Interviewer: The target is an HTH cro/C1-type domain-containing protein, with this sequence: MPHSVDVHVGRQLKQIRTLRRLSQTDVARRLGLSFQQIQKYEIGSNRIAASRLFELANILDVSTSYFFEGLDADSEGAADSAMDIVQAVASIKDEKTKSRIITFIEDVAGATVTRRAS

The starting minibinder is: HEEDEEEERRERREKEREEIVEEILEALQRFRRRVLEKEIDPEEVIESIRKKQRYYLERGDGDDELGRALRKIGEKLIKLIERVQ

The predicted pose of the binder on its target:
């Protein structure tokens, strides 16, 4: 039976790994693990030891506390704040307004990113 | 410039922009954590947010929908950073 904390930690791992554009194999190689072990971590079926979380935090350039964000709050913590912003932008129906808001957010973050997956 | 024929291109660009916003906000959460560890000055970030909010409001010239969105989004961004002060 997967523990709810392990599921949450696994979701946080997948989220930051994806943001860093690393495959499960990429992360596994850096840790000397199989990609199946990373996959099991991300779905919460394998518990991640504290020492392993420290290694993952270093590889992914986050604090170890990143993996536990949102557990302490009633799902209304810092993650909710960021998602609240994303939802507010998505609810803007006027395309011109939405585009300007996205540009504003990009300016604030200091990122001028053109993302093309293919 | 853009062809008139492609609503599909417009929809694809819009999806890509929303994904970019999500990634940027996650990066801002990581940035906020570093401020909690006292590596970066949050006041400078907040000042930058307010300055850019004002900049975009001035370019909106009486557009109530843009103005409301800028104020709402700007306040949410500042609150995201302020929690480290």
């Amino acid at each position: 039976m997967p523990h709810s904390v392990d599921v949450h930690v696994g979701r946080q791992l997948k989220q930051i790994r994806t943001l860093r554009r690393l495959s499960q194999t990429d992360v596994a190689r850096r840790l000397g693990l199989s990609f199946q072990q990373i996959q099991k971590y991300e779905i919460g079926s394998n518990r991640i030891a504290a020492s392993r979380l420290f290694e993952l935090a270093n590889i992914l350039d986050v604090s170890t506390s990143y993996f536990f964000e949102g557990l302490d709050a009633d799902s209304e913590g810092a993650a909710d704040s960021a998602m609240d912003i994303v939802q507010a932008v998505a609810s803007i129906k006027d395309e011109k307004t939405k585009s300007r808001i996205i540009t504003f957010i990009e300016d604030v973050a200091g990122a001028t990113v053109t993302r093309r997956a293919s | 410039h853009e062809e008139d024929e492609e609503e599909e291109r417009r929809e694809r660009r819009e999806k890509e922009r929303e994904e970019i916003v999500e990634e940027i906000l996650e990066a801002l959460q990581r940035f906020r954590r570093r401020v909690l560890e006292k590596e970066i000055d949050p006041e400078e970030v907040i000042e930058s947010i307010r300055k850019k909010q004002r900049y975009y409001l001035e370019r909106g010239d009486g557009d109530d929908e843009l103005g409301r969105a800028l104020r709402k989004i700007g306040e949410k961004l500042i609150k995201l950073i302020e929690r480290v002060q």

Designer: Every structure and binding outcome here is a computational prediction, and none has been measured.

Interviewer: What is your best estimate for V21G/R32Q: does it strengthen, weaken or preserve binding?

Designer: It strengthens binding, by this estimate, and becomes the parent for further mutations. In the binder's first helix, Gly21 grazes target Val86 as valine does, and Gln32 rests on target Ala78 as arginine does. The pose shifts, however, bringing binder Glu23 to hydrogen-bond with the backbone of target Thr114, and binder Ile24 against target Val113. The gain may come from that resettling, and neither mutation can be credited alone.

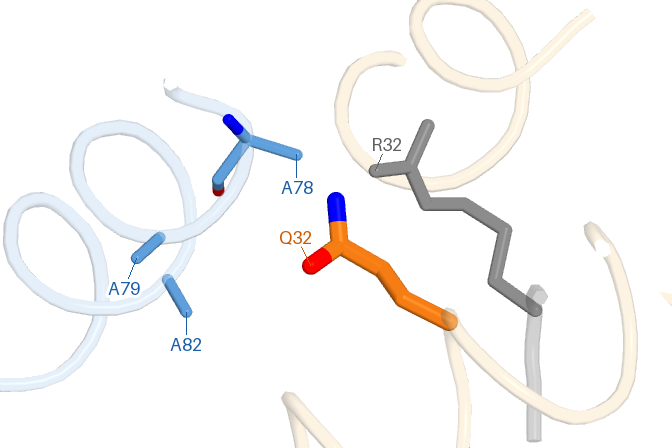
R32Q beside target Ala78, Ala79 and Ala82, with the old side chain gray, the new one orange and target residues blue. Only one of the repeated predictions is pictured each time, with dashes for its possible hydrogen bonds; some don't hold up in repeat predictions, and the text doesn't count them.

Interviewer: How does E16I/E23R change binding?

Designer: It leaves predicted binding about as is, so the parent stays. In the first helix, Ile16 gives up glutamate's contact with target Arg116. The pose shifts, and binder Arg23 forms a salt bridge with target Glu106 in place of contacts with target Val113 and Thr114. The gains and losses plausibly cancel.

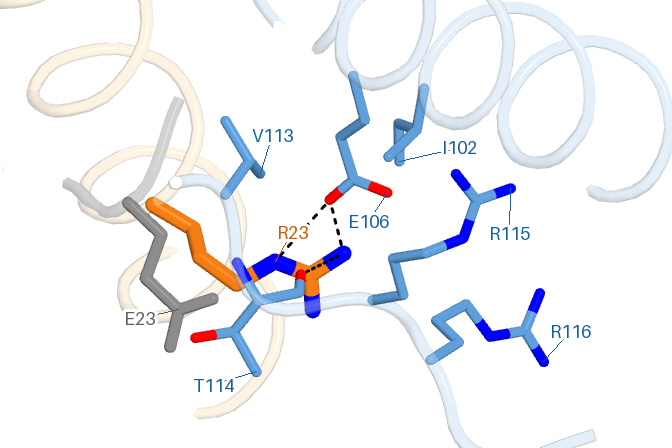
E23R, with the old binder laid onto the new pose, near target Ile102, Glu106, Val113 and Thr114.

Interviewer: Is the Y56F/V84M mutant likely to gain or lose affinity?

Designer: Likely to lose it, and the pair is dropped. Tyr56, in the binder's second helix, lies against target Thr103, Phe104 and Asp107 and hydrogen-bonds to that aspartate. Phenylalanine lacks the hydroxyl and holds no lasting contact in the shifted pose. At the binder's tail, Met84 loses valine's faint touch on target Ala78. I suspect the missing hydroxyl, though the mutations come together.

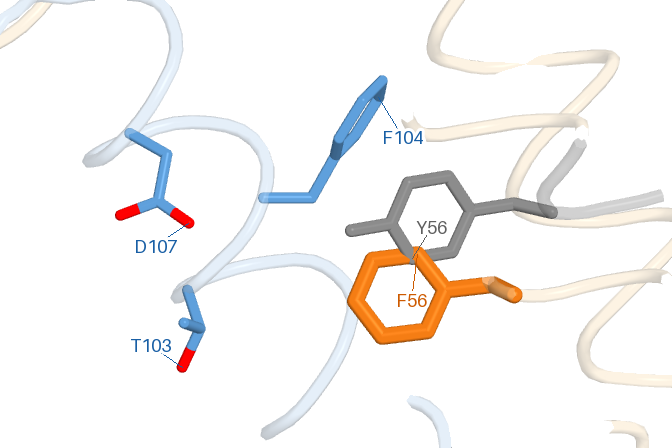
Y56F with target Thr103, Phe104 and Asp107.

Interviewer: Does E65M improve affinity?

Designer: No, predicted affinity is steady, and the parent is unchanged. Glu65, in the third helix, sits near the like charge of target Asp94. Methionine removes that pairing and touches the aspartate, but binder Leu66 loses target Thr97, perhaps offsetting any relief.

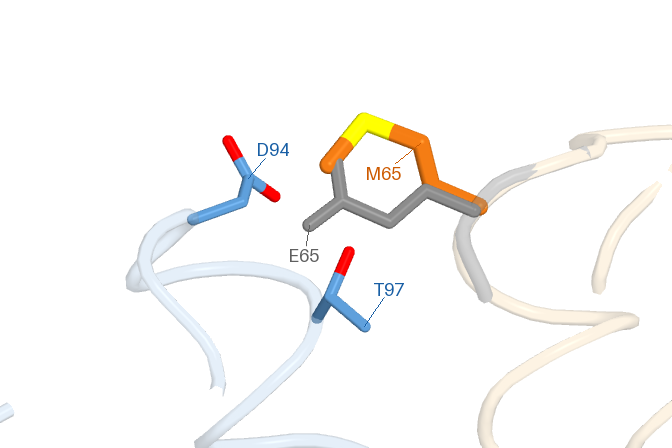
E65M, with the old binder overlaid on the new pose, beside target Asp94 and Thr97.

Interviewer: Does F31M make the binder stickier?

Designer: Yes, stickier as modelled, and it is carried forward. In the first helix, Phe31 contacts target Val108 and Ala109, while methionine keeps only Val108. Elsewhere, binder Glu22 gains a salt bridge to target Lys14, binder Ile24 meets target Ile105, and binder Gln29 hydrogen-bonds to the backbone of target Gln15, although binder Arg83 loses its bond to target Ser81. A flexible side chain may let the helix settle better than a rigid ring does.

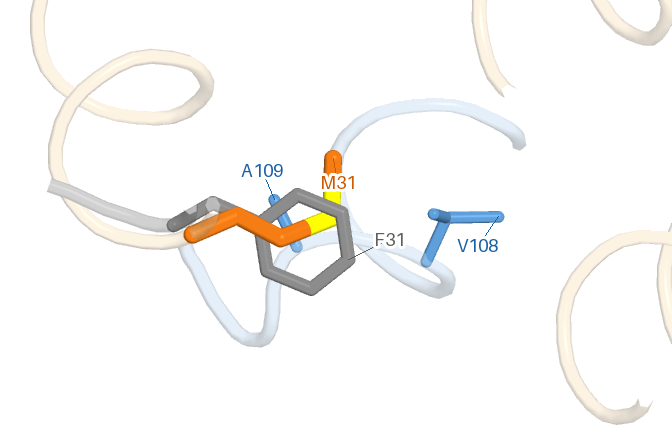
F31M, with the old binder overlaid on the new pose, beside target Val108 and Ala109.

Interviewer: Is E18T a favourable change?

Designer: It is predicted to be neutral and is not kept. Neither glutamate nor threonine at this first-helix position holds on to the target in this pose. The links from binder Glu22 to target Lys14 and binder Gln29 to target Gln15 disappear at no evident cost.

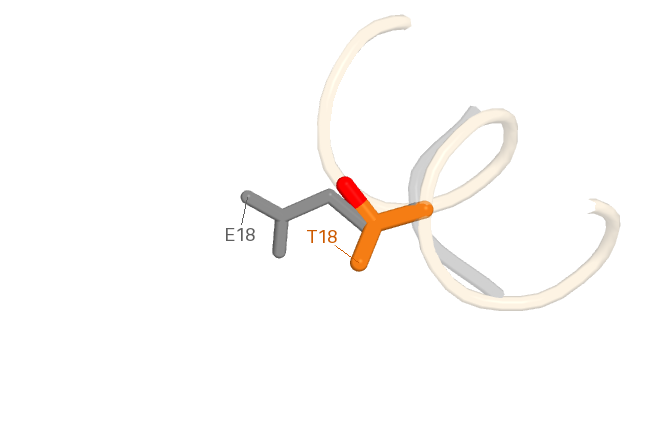
E18T, with the old binder overlaid on the new pose and no target residue close enough to draw.

Interviewer: Would you estimate that E23Q/I49L strengthens, weakens or preserves binding?

Designer: Weakens, by this estimate, so the parent stands. Binder Gln23 keeps glutamate's packing and its bond to the backbone of target Thr114, but loses the bond to that threonine's side chain. In the second helix, Leu49 retains target Val108 and adds target Phe104. Other contacts go, including binder Leu25 with target Met83. Either the missing charge or the altered side-chain shape could be responsible.

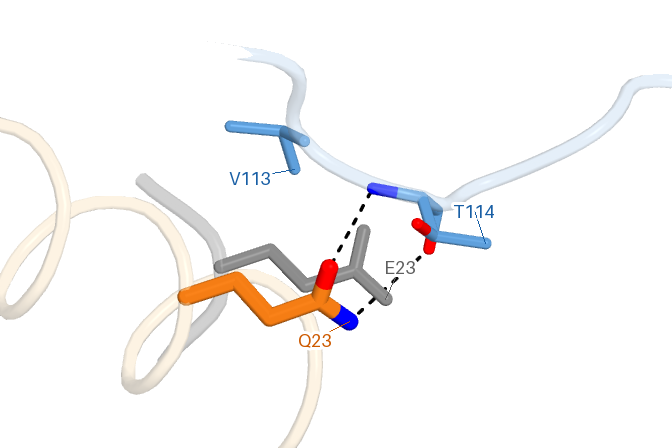
E23Q, with the old binder overlaid on the new pose, beside target Val113 and Thr114.

Interviewer: Briefly, what does E22L do to binding?

Designer: It leaves computed binding much as it is, and we keep the parent. This first-helix position trades its salt bridge with target Lys14 for hydrophobic contact with target Ile16, Leu19 and Val62, which suits leucine. Binder Glu18 and Glu19 also pair with target Arg20, but binder Gln29 loses hydrogen bonds. It looks like an even exchange.

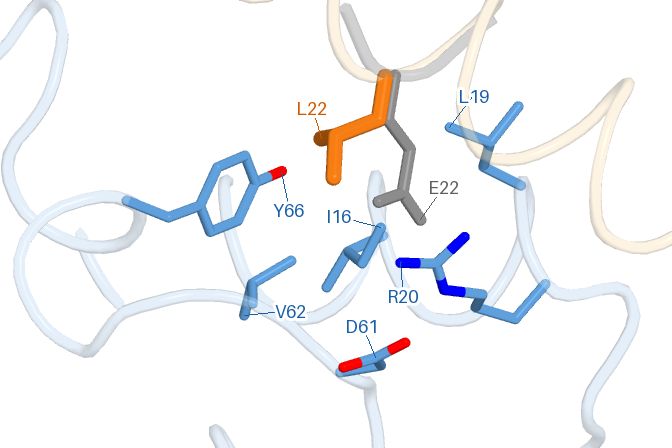
E22L, with the old binder overlaid on the new pose, among target Ile16, Leu19, Arg20, Val62 and Tyr66.

Interviewer: Is the Y56H mutant likely to gain or lose affinity?

Designer: Likely neither; predicted affinity holds, and the parent keeps tyrosine. Histidine still lies against target Thr103 and Phe104 and still hydrogen-bonds to target Asp107. Set beside the mutant containing phenylalanine, this suggests that the site suits a ring able to donate a hydrogen bond.

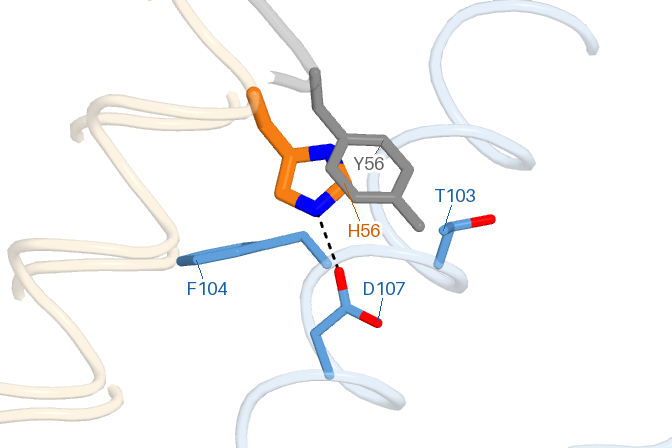
Y56H with target Thr103, Phe104 and Asp107.

Interviewer: Can you tell me whether E22L/E26R improves affinity?

Designer: Yes, predicted affinity improves, and this is the new parent. Binder Leu22 leaves target Lys14 for target Leu19 and Tyr66. One helical turn along, Arg26 forms a salt bridge with target Glu69, whereas the glutamate it replaces has no stable partner. The pose shifts, and binder Glu14 and Lys15 pair with target Arg21 and Asp61, respectively. Since E22L alone is neutral, the arginine appears to matter, either by itself or together with leucine.

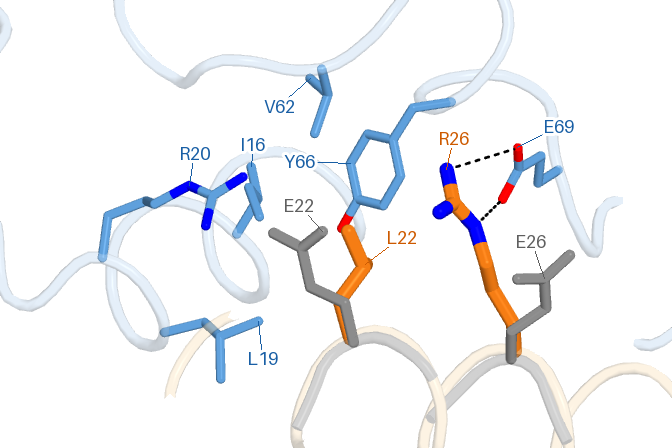
E22L/E26R, with the old binder overlaid on the new pose, near target Ile16, Leu19, Tyr66 and Glu69.

Interviewer: Does E18R make this binder stickier?

Designer: No, far less sticky in the prediction, and it is discarded. In this parent, binder Glu18 forms a salt bridge with target Arg20, which the new arginine only brushes. The bridge from binder Glu14 to target Arg21 goes too. A long, positive side chain probably fits poorly beside those target arginines.

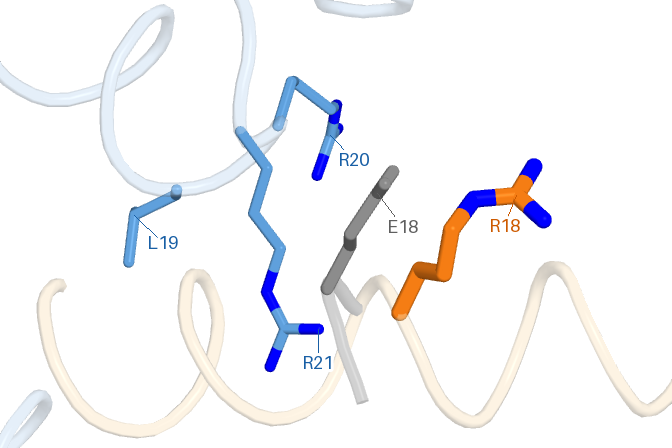
E18R with target Leu19, Arg20 and Arg21.

Interviewer: Would you call R34K/I40V favourable for binding?

Designer: No, it is computed to be unfavourable, and neither mutation is kept. In the first helix, Lys34 contacts target Val113 as arginine does. In the following loop, Ile40 sits against target Thr112, which the shorter valine scarcely reaches. Binder Gln29 also loses a hydrogen bond to target Gln12. Reduced reach may be the cost, but the two mutations cannot be separated.

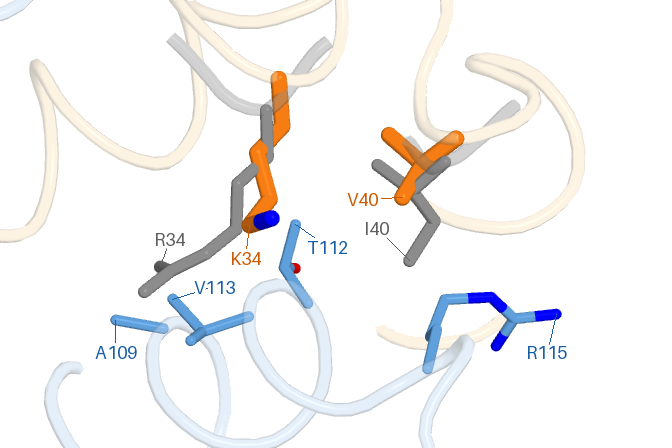
R34K/I40V with target Ala109, Thr112, Val113 and Arg115.

Interviewer: On this parent, does E18T strengthen, weaken or preserve binding?

Designer: Strengthens, by this estimate, and it joins the parent. Threonine stays against target Arg20 without glutamate's salt bridge, while binder Leu22 gains target Ile16 and binder Arg17 meets target Arg21, despite their like charges. So the bridge is dispensable, and a compact, uncharged residue may let its neighbours fit better. The same mutation is neutral in the earlier pose, where this position has no steady partner.

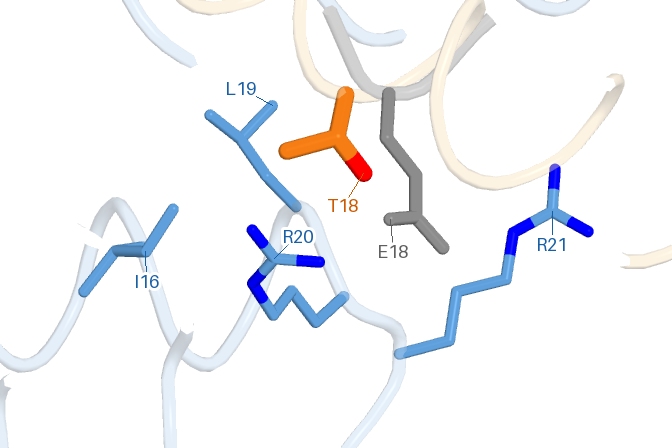
E18T with target Ile16, Leu19, Arg20 and Arg21.

Interviewer: Should we expect the E65R/L70T mutant to gain or lose affinity?

Designer: Neither; affinity is expected to hold, and the parent stays. In the third helix, Arg65 removes the like-charge pairing with target Asp94 but only skims that residue. Binder Thr70 keeps target Phe104 and loses leucine's contact with target Ile101. The effects may offset each other, or both may be small.

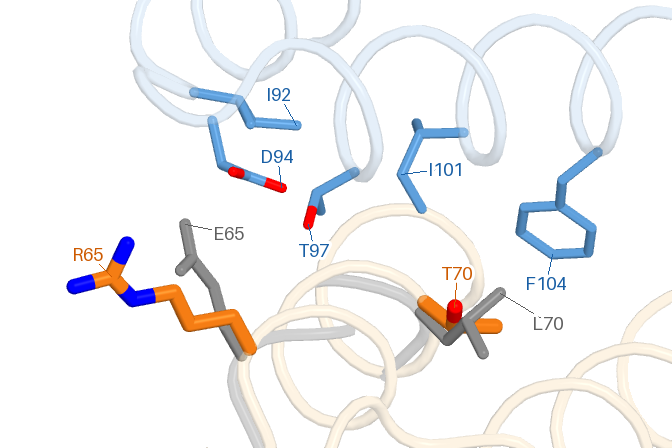
E65R/L70T with target Asp94, Thr97, Ile101 and Phe104.

Interviewer: Does L28I/I73K improve affinity?

Designer: No, predicted affinity drops sharply, and the mutant is set aside. In the first helix, Ile28 keeps leucine's contacts with target Ala82 and Ile85. In the third, Ile73 nestles among target Ala88, Ile101, Phe104 and Ile105, whereas lysine reaches only target Ala88 and Val89. Placing a charge in that hydrophobic patch is the likelier cause, although no mutant isolates it.

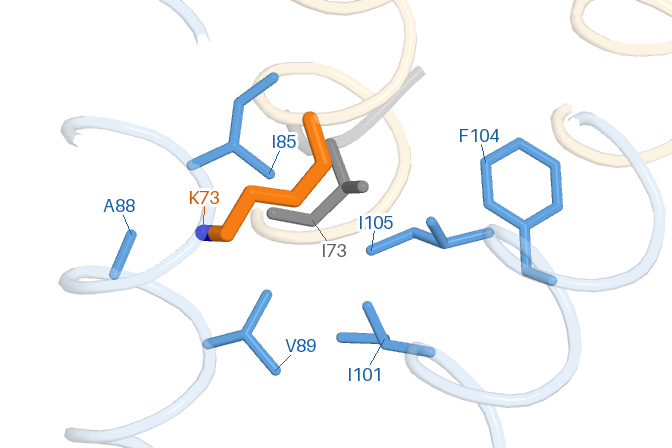
I73K with target Ala88, Val89, Ile101, Phe104 and Ile105.

Interviewer: Is the binder stickier with E65N?

Designer: No, about equally sticky as modelled, so glutamate stays. Asparagine removes the negative charge near target Asp94 and makes only glancing contact with target Thr97. With methionine also neutral here, that repulsion seems to matter little.

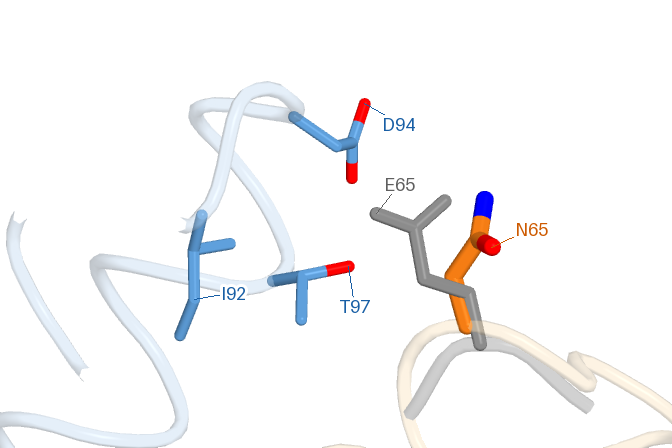
E65N with target Ile92, Asp94 and Thr97.

Interviewer: Is L36G a favourable change for binding?

Designer: No, it is predicted to be strongly unfavourable and is not adopted. Leu36, late in the first helix, leans on target Ala73, and glycine loses that contact. Binder Ile20 and Ile24 also part from target Ile102 and Val89, respectively. The local contact hardly explains so large a drop; glycine's flexibility may also loosen the helix.

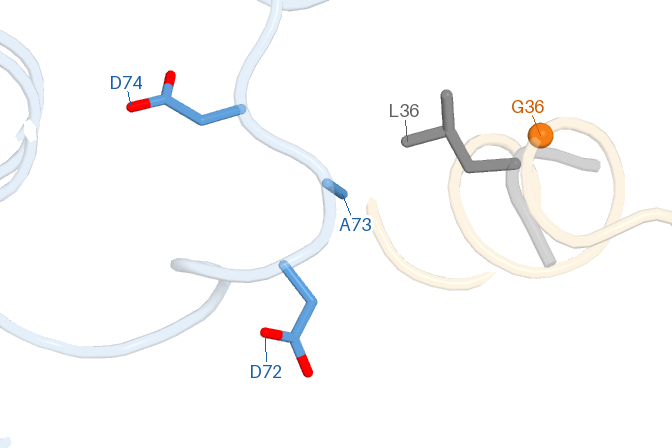
L36G with target Asp72, Ala73 and Asp74.

Interviewer: Which design comes out best overall?

Designer: The one carrying E18T/V21G/E22L/E26R/F31M/R32Q, which is predicted to bind far better than the start, with a confidently modelled interface. Its sequence is: HEEDEEEERRERREKERTEIGLEILRALQRMQRRVLEKEIDPEEVIESIRKKQRYYLERGDGDDELGRALRKIGEKLIKLIERVQ

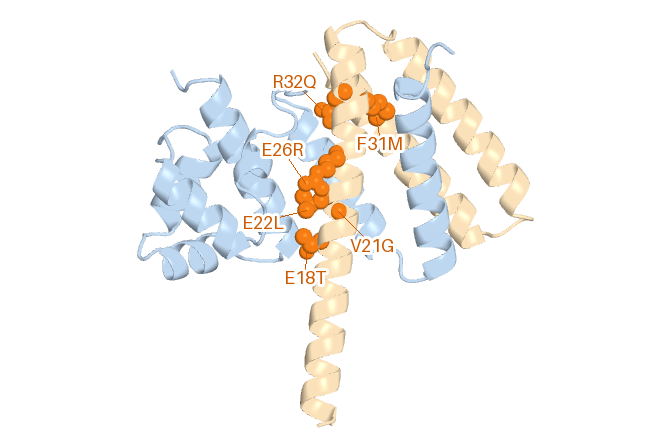
The whole final complex, with the target pale blue, the binder pale orange and side chains that differ from the start as orange spheres.

Interviewer: What does this target want from a binder?

Designer: The predictions favour hydrophobic side chains at binder positions 24, 25, 28, 49, 73 and 77, covering the target surface around Ile85, Val86, Ile101, Phe104, Ile105 and Val108. At binder position 31, they prefer methionine to phenylalanine. At position 56, they favour a ring that can hydrogen-bond to target Asp107, such as tyrosine or histidine.

Along the first helix, they favour binder Leu22 against target Ile16, Leu19 and Tyr66, combined with binder Arg26 facing target Glu69. In that pose, threonine suits binder position 18, beside target Arg20. Binder position 65 tolerates varied chemistry with no evident gain.

The predictions argue against arginine at binder position 18 and glycine in place of Leu36. Less certainly, because the evidence comes from paired mutations, they favour keeping the binder's Glu23, Arg34, Ile40 and Ile49, and avoiding phenylalanine at position 56 or a charge at position 73.